Scientist: The starting design is this nanobody: QVQLVESGGGLVQAGGSLRLSCAASGFTGTLLVMAWFRRAPGKEREFVAAIKERYGSTYYADSVKGRFTISRDHAKNTVSLQMNSLRPEDTAVYYCAANPYGSILPDNENLYEYWGQGTRVTVSA

Its target is a bacterial Gcn5-related N-acetyltransferase (GNAT) domain: MRLETERLLLRCWTENDAEDLFKYASDPAVGPIAGWAVHTSVENSRQIIRGVLSAPETYAVVLKRTRRPVGSIGLMIGAASNIGIPDTEGEIGFWIGVPYWGQGLIPEAVREVIRHGFEDLGLDRIWCGYFDGNTQSRRVQEKCGFTYQRTVEDVPCAIPGLLRTEHITCMSKQEWSSGR

This is the structural model for those sequences.
């Protein structure tokens, strides 16, 4: 499965991507704000590709210009979601390497995954969230049309002993269709 | 290194109850999904129940809905399975499983990174 935008190819991760994944996911500015731990080695990144990034609807964000992955975006349907949602709904998550911040690349990818979720997969609603303080993710969600729903306190994440406040947003298929 | 140790198995009469417990140790992060699977004699391992830590969402196999309850104690880093109204077909070795990432299908055994060695439950007629 692959999706395409003006500047991006969204394709399945492969283990050959481990070096590029590590390059960006080893930066402490990337993972911790989103609730996951810094990658510690290329082999650690490869294991994460095999275990987590191999999931259905999980994509490497590949720049067309370089043919190299620079981030990740995924659509977790139903029980795959971190949130308790029915099988007719999905949750979107994303990140991009620090050198590529501020270029509109993640909103570009998010809009295509939203289109895919509503049009190709027939989802009724797409959810997203951001931990309190993650202003960049909040702005991406706002730009892409997600609306605030609720805040949850004391949310655990993959970082040991850390509880976060998380803000939950969503977009219905009707809202998305109306704003096109 | 991460270890999952199950306890609470045993012999029980049909209609009875058991509570299984699974203690996780050696992990420096948070296990965001914990689950129970079981293997009956001569059968493949099958999903029983899972709990996702982030919001406490629970998932159950159809065969156990309404009879089994999964729960987690954060302070003790344990997950429990309360099994009520037990039937002979619930006889199996029960395995605890866990994954540090929450975005997995809970009933897909291939997505769990850590596994316990199992505890035997026998339900007599």
């Amino acid at each position: 499965m692959r999706l395409e935008t003006e500047r991006l190819l969204l394709r399945c991760w492969t283990e050959n991507d481990a070096e590029d994944l590590f390059k960006y996911a080893s930066d402490p500015a990337v993972g911790p704000i989103a609730g996951w731990a810094v990658h510690t080695s290329v082999e650690n990144s490869r294991q994460i590709i095999r275990g987590v990034l191999s999931a259905p609807e999980t994509y490497a964000v590949v720049l067309k210009r370089t043919r190299r992955p620079v981030g990740s975006i995924g659509l977790m349907i139903g029980a795959a979601s971190n949130i308790g949602i029915p099988d007719t709904e999905g949750e979107i998550g994303f990140w991009i390497g620090v050198p590529y911040w501020g270029q509109g690349l993640i909103p570009e990818a998010v809009r295509e995954v939203i289109r895919h979720g509503f049009e190709d997969l027939g989802l009724d609603r797409i959810w997203c969230g951001y931990f309190d303080g993650n202003t960049q993710s909040r702005r991406v969600q706002e730009k892409c049309g997600f609306t605030y729903q609720r805040t949850v306190e004391d949310v655990p994440c993959a970082i040991p002993g850390l509880l976060r406040t998380e803000h939950i947003t969503c977009m219905s298929k009707q809202e998305w269709s109306s704003g096109r | 290194q991460v270890q999952l140790v199950e306890s609470g198995g045993g012999l029980v009469q049909a209609g009875g109850s058991l509570r299984l417990s699974c203690a996780a140790s050696g992990f420096t992060g948070t296990l965001l999904v914990m689950a129970w699977f079981r293997r009956a004699p001569g059968k493949e391992r099958e999903f029983v129940a899972a709990i996702k830590e982030r919001y406490g969402s629970t998932y159950y196999a159809d065969s156990v809905k309404g009879r089994f309850t999964i729960s987690r104690d954060h302070a003790k880093n344990t997950v429990s399975l309360q099994m009520n109204s037990l039937r002979p077909e619930d006889t199996a070795v029960y395995y605890c499983a866990a994954n540090p990432y929450g975005s997995i299908l809970p009933d897909n055994e291939n997505l769990y990174e850590y596994w316990g060695q199992g505890t035997r439950v026998t339900v007599s007629a």

How does the nanobody sit?

Colleague: The structures and binding changes are all computed predictions, not measurements. Numbering runs sequentially along each chain. The binder's CDR1 loop lies against target C157. CDR2 reaches the target's A79–G84 loop and the region around V155 and E166, while CDR3 meets that same loop and target V52 and M76.

Scientist: Taking the start as our incumbent, is the binder mutation R54→V a gain or a loss?

Colleague: A wash, by prediction. This CDR2 arginine forms a salt bridge with target E166 and rests against N82, F131 and V155. Valine keeps only N82, but new contacts from binder K52 and Y59 may compensate. Arginine stays.

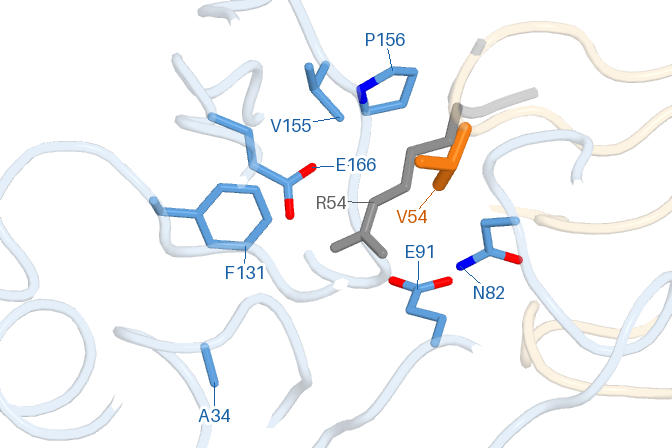
R54→V near target N82, F131, V155 and E166, with the old side chain gray, the new orange and target residues blue. Dashes in these pictures mark polar contacts in a single prediction; the description keeps to bonds found in a majority of the models.

Scientist: Does E53→V make a better binder?

Colleague: No, it is predicted to be no different. The CDR2 glutamate leans on target P156, which valine only grazes, so that contact seems dispensable. The incumbent stands.

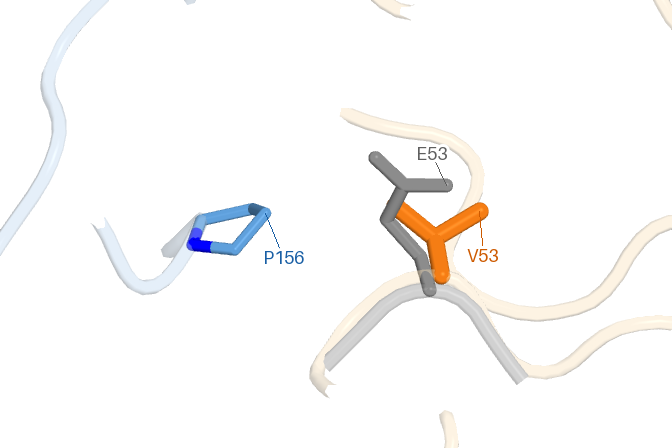
E53→V beside target P156.

Scientist: Consider K52→W. Does it raise, lower or preserve binding?

Colleague: It lowers predicted binding. In CDR2, lysine hydrogen-bonds to the backbone of target A79, A80 and S81. A bulky indole probably cannot reproduce that arrangement, though the variant's placement is uncertain.

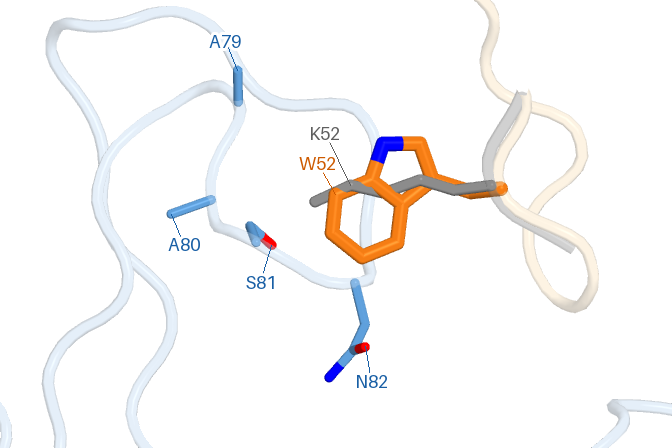
K52→W laid onto the earlier pose, beside target A79, A80, S81 and N82.

Scientist: Is G29→L tolerated without loss of affinity?

Colleague: Yes, and predicted affinity improves greatly. The CDR1 glycine only brushes target A158 and P160, whereas leucine settles against A37. Binder F27 also gains packing with target P160, and binder T30 a hydrogen bond to target A158's backbone, suggesting a better-seated loop. This becomes the incumbent.

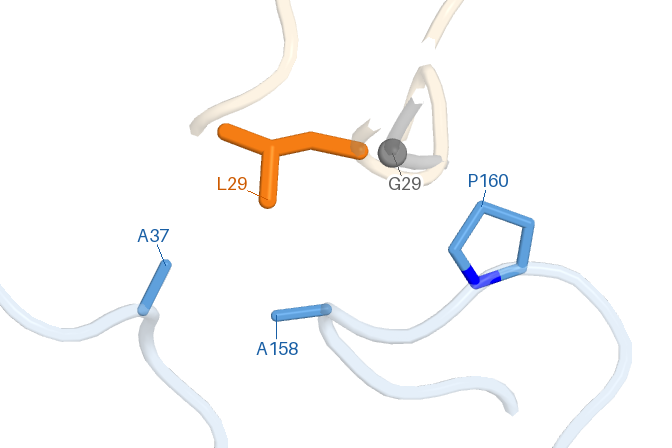
G29→L among target A37, A158 and P160.

Scientist: Would Y55→N bind more weakly than the incumbent, or more strongly?

Colleague: More weakly, the prediction says. This CDR2 tyrosine contacts target N82, I83, V152 and V155 and hydrogen-bonds to E166. Asparagine keeps only I83 and seems too small for this largely nonpolar patch.

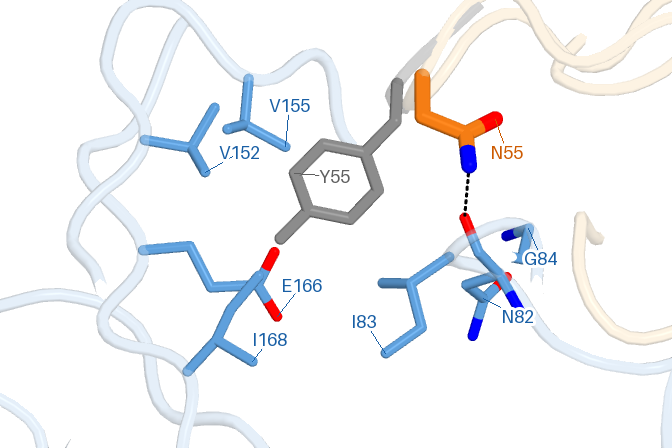
Y55→N among target N82, I83, V152, V155 and E166.

Scientist: Are S103→Q and P106→Y together a gain or a loss?

Colleague: A large predicted loss. These CDR3 positions still touch target M76 and A79, respectively. However, binder S57 loses its hydrogen bond to target G84, and binder L105 its packing against target A80. Added bulk may displace the neighbours, but neither mutation can be blamed alone.

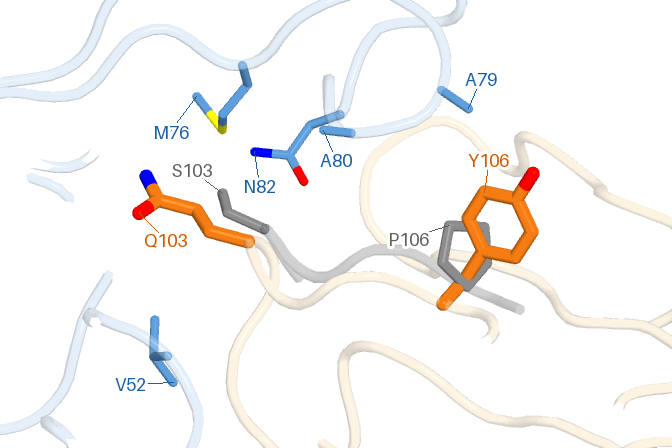
S103→Q and P106→Y near target M76, A79 and A80.

Scientist: Does Y101→L with L105→N make a better binder?

Colleague: No, a far worse one, as modelled. In CDR3, position 101 keeps target V52 but loses I48. Position 105 stays against target A80 and adds a hydrogen bond to its backbone. Reduced nonpolar contact may outweigh that bond, though the mutations' effects cannot be separated.

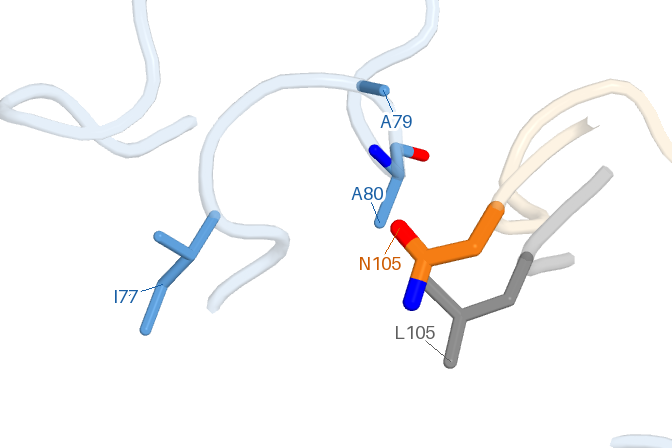
L105→N beside target I77, A79 and A80.

Scientist: Consider L32→Y. What happens to binding?

Colleague: It is predicted to fall sharply. This CDR1 leucine only skims target P156 and C157 in the incumbent. Tyrosine may not fit, but without a reliable pose the contacts cannot explain the loss.

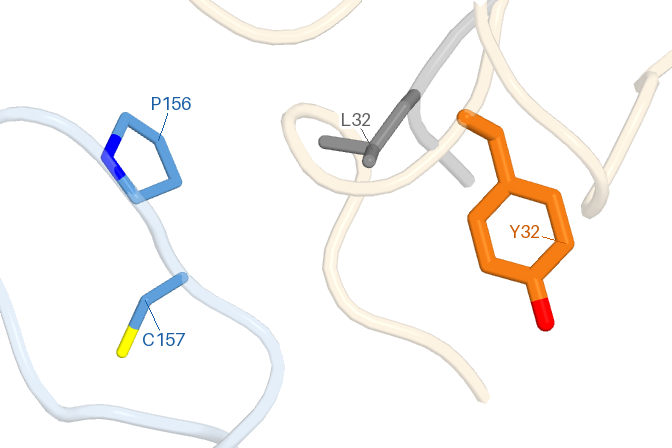
L32→Y near target P156 and C157.

Scientist: Is E53→M tolerated?

Colleague: Yes, and predicted affinity improves, making this the incumbent. Like valine earlier, methionine gives up most of glutamate's contact with target P156. This time, binder L32 gains packing against that proline and binder Y55 against target I168, so the benefit may be indirect.

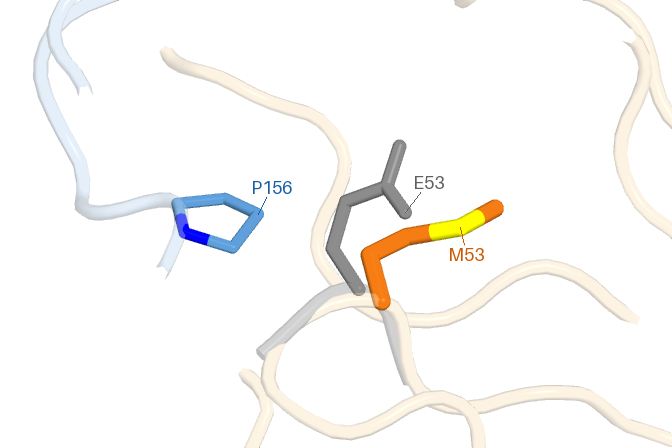
E53→M beside target P156.

Scientist: Would G102→N weaken or strengthen binding?

Colleague: It is expected to weaken it. The CDR3 glycine hardly meets target A80 and N82, while asparagine presses against N82 and hydrogen-bonds to it. Those added contacts don't explain a loss; perhaps the loop needs glycine's flexibility.

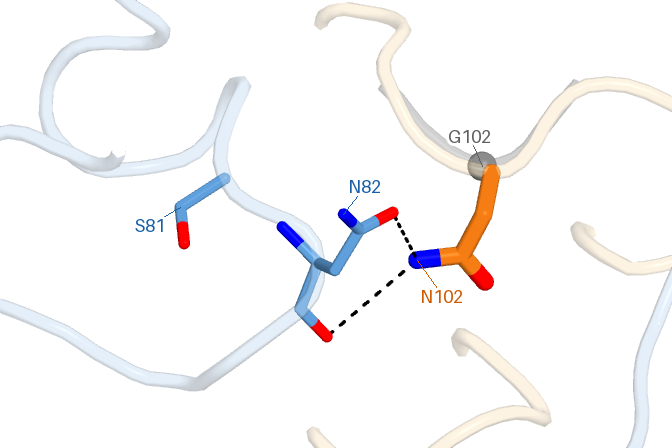
G102→N beside target S81 and N82.

Scientist: Is S57→E with P106→L a gain or a loss?

Colleague: A large computed loss. In CDR2, glutamate rests on target G84, which serine now only brushes, but leucine loses most of proline's contact with target A79. Binder L105 also leaves target A79 and A80, and binder Y55 leaves target I168. Proline's rigidity may support CDR3, though it is never changed alone.

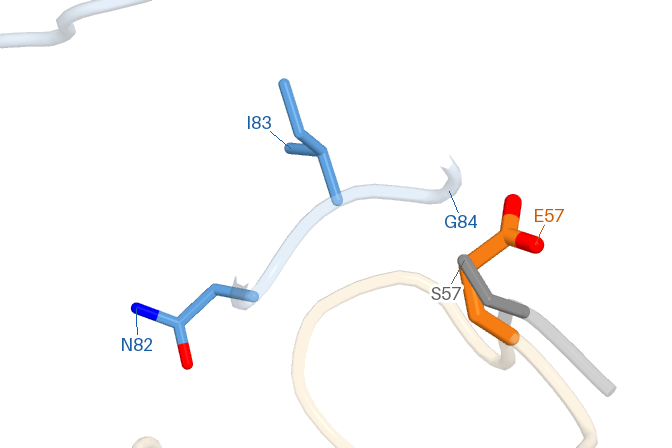
S57→E beside target N82, I83 and G84.

Scientist: Does S57→N with N99→I make a better binder?

Colleague: Yes, by prediction, and both enter the incumbent. Where serine makes only glancing contact, asparagine hydrogen-bonds to target N82's backbone and lies against G84. Binder position 99, in CDR3, has no steady target contact before or after. The new bond is a plausible cause, but isoleucine could contribute by shaping the loop.

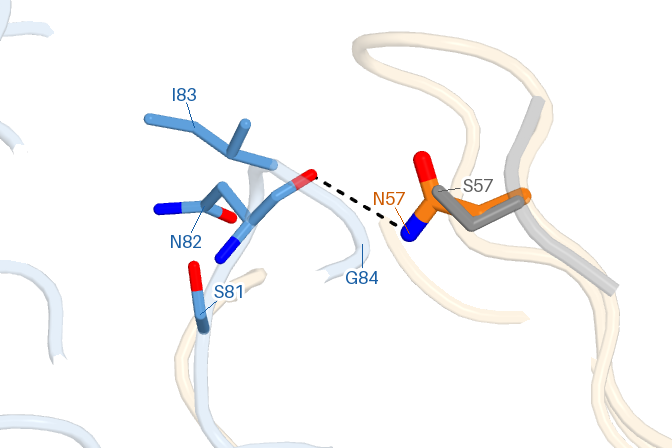
S57→N beside target S81, N82, I83 and G84.

Scientist: Consider T30→Y. Does it raise, lower or preserve binding?

Colleague: It preserves predicted binding. The CDR1 threonine hydrogen-bonds to the backbone of target C157, A158 and I159. Tyrosine loses those side-chain bonds but keeps the main-chain bond and packing with A158, and adds packing with target P156. The trade looks even, and threonine stays.

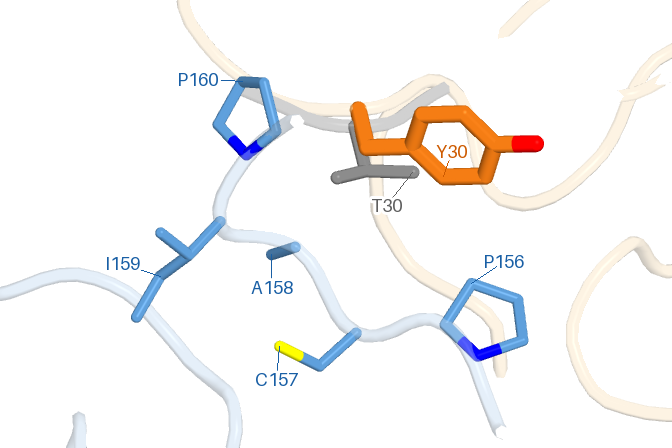
T30→Y along target P156 through P160.

Scientist: Is L105→R tolerated without loss of affinity?

Colleague: Yes, with modelled affinity about unchanged. Leucine covers target A79 and A80. Arginine keeps A80 and hydrogen-bonds to target I77's backbone, its long stem perhaps standing in for leucine. The incumbent stands.

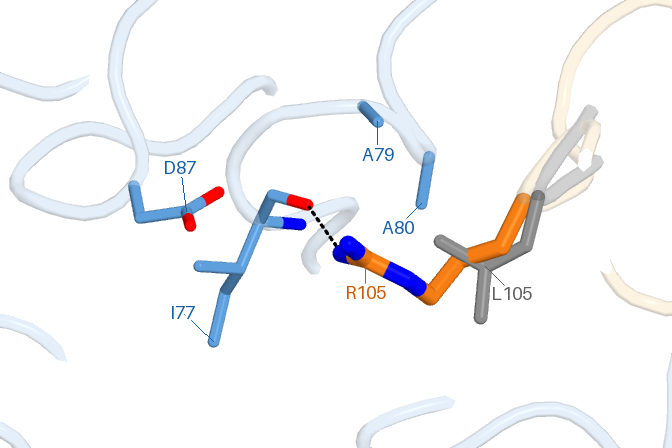
L105→R near target I77, A79, A80 and D87.

Scientist: Would L29→Y with G102→S bind more weakly or more strongly?

Colleague: Far more weakly, as predicted. Tyrosine still meets target A37, and serine adds a hydrogen bond to target N82, but binder T30 loses a bond to target A158's backbone. Either a shifted CDR1 or the loss of glycine could be responsible.

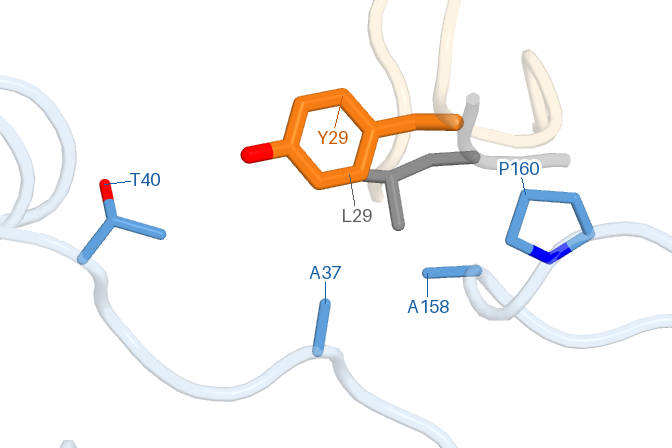
L29→Y near target A37, T40, A158 and P160.

Scientist: Is L29→F a gain or a loss?

Colleague: A predicted loss. Phenylalanine gives up leucine's contact with target A37 and only grazes A158 and P160. Both side chains are hydrophobic, so shape probably matters here.

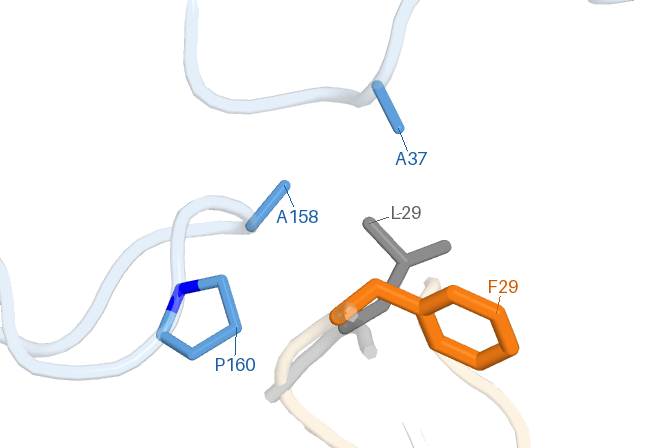
L29→F near target A37, A158 and P160.

Scientist: Does Y55→V with S103→G make a better binder?

Colleague: No, it is predicted to be worse. Valine keeps only target I83 from tyrosine's broad patch and loses the E166 bond. Glycine bonds to target N82 through its backbone but lacks serine's contact with M76. Binder R54 gains a salt bridge with target E91 while leaving F131, and binder N57 loses its bond to target N82. Losing the ring probably hurts, as with Y55→N, but either mutation may contribute.

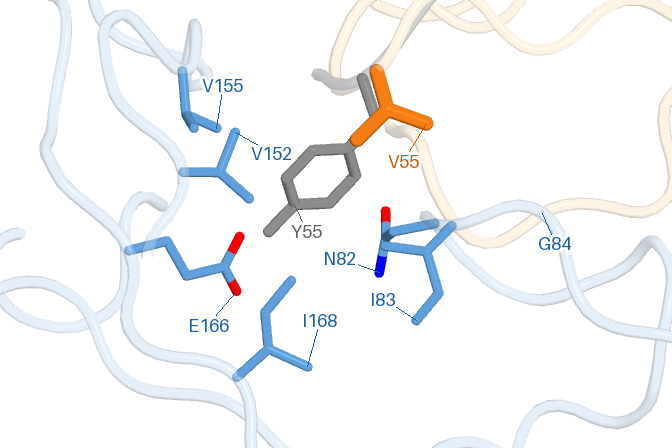
Y55→V among target I83, V152, V155, E166 and I168.

Scientist: Which design comes out best overall?

Colleague: The one carrying G29→L, E53→M, S57→N and N99→I, predicted to bind far better than the start, with a confidently modelled interface: QVQLVESGGGLVQAGGSLRLSCAASGFTLTLLVMAWFRRAPGKEREFVAAIKMRYGNTYYADSVKGRFTISRDHAKNTVSLQMNSLRPEDTAVYYCAAIPYGSILPDNENLYEYWGQGTRVTVSA

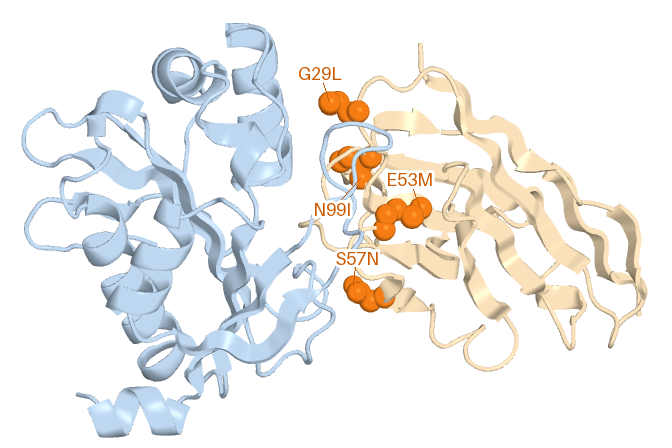
The final complex, with the target pale blue, the binder pale orange and side chains that differ from the start as orange spheres.

Scientist: So what does this target want from a binder?

Colleague: The predictions favor hydrogen bonds to its loop backbones, supported by well-fitted nonpolar contacts. Binder K52 and N57 supply polar groups to the target's A79–N82 stretch, and binder T30 does so for target C157–I159. Leucine at binder position 29, against target A37, gives the largest gain. Tyrosine at 55 spans the target's hydrophobic patch and reaches E166, while methionine at 53 seems to help its neighbours. In CDR3, the favored set is aromatic Y101, small G102 and S103, and rigid P106, although only G102 is tested alone.

There is some latitude: the binder accepts tyrosine at 30, valine at 54 or arginine at 105. The predictions argue against aromatic rings at 29, 32 and 52, shrinking Y55, and replacing G102, even when the replacement adds hydrogen bonds.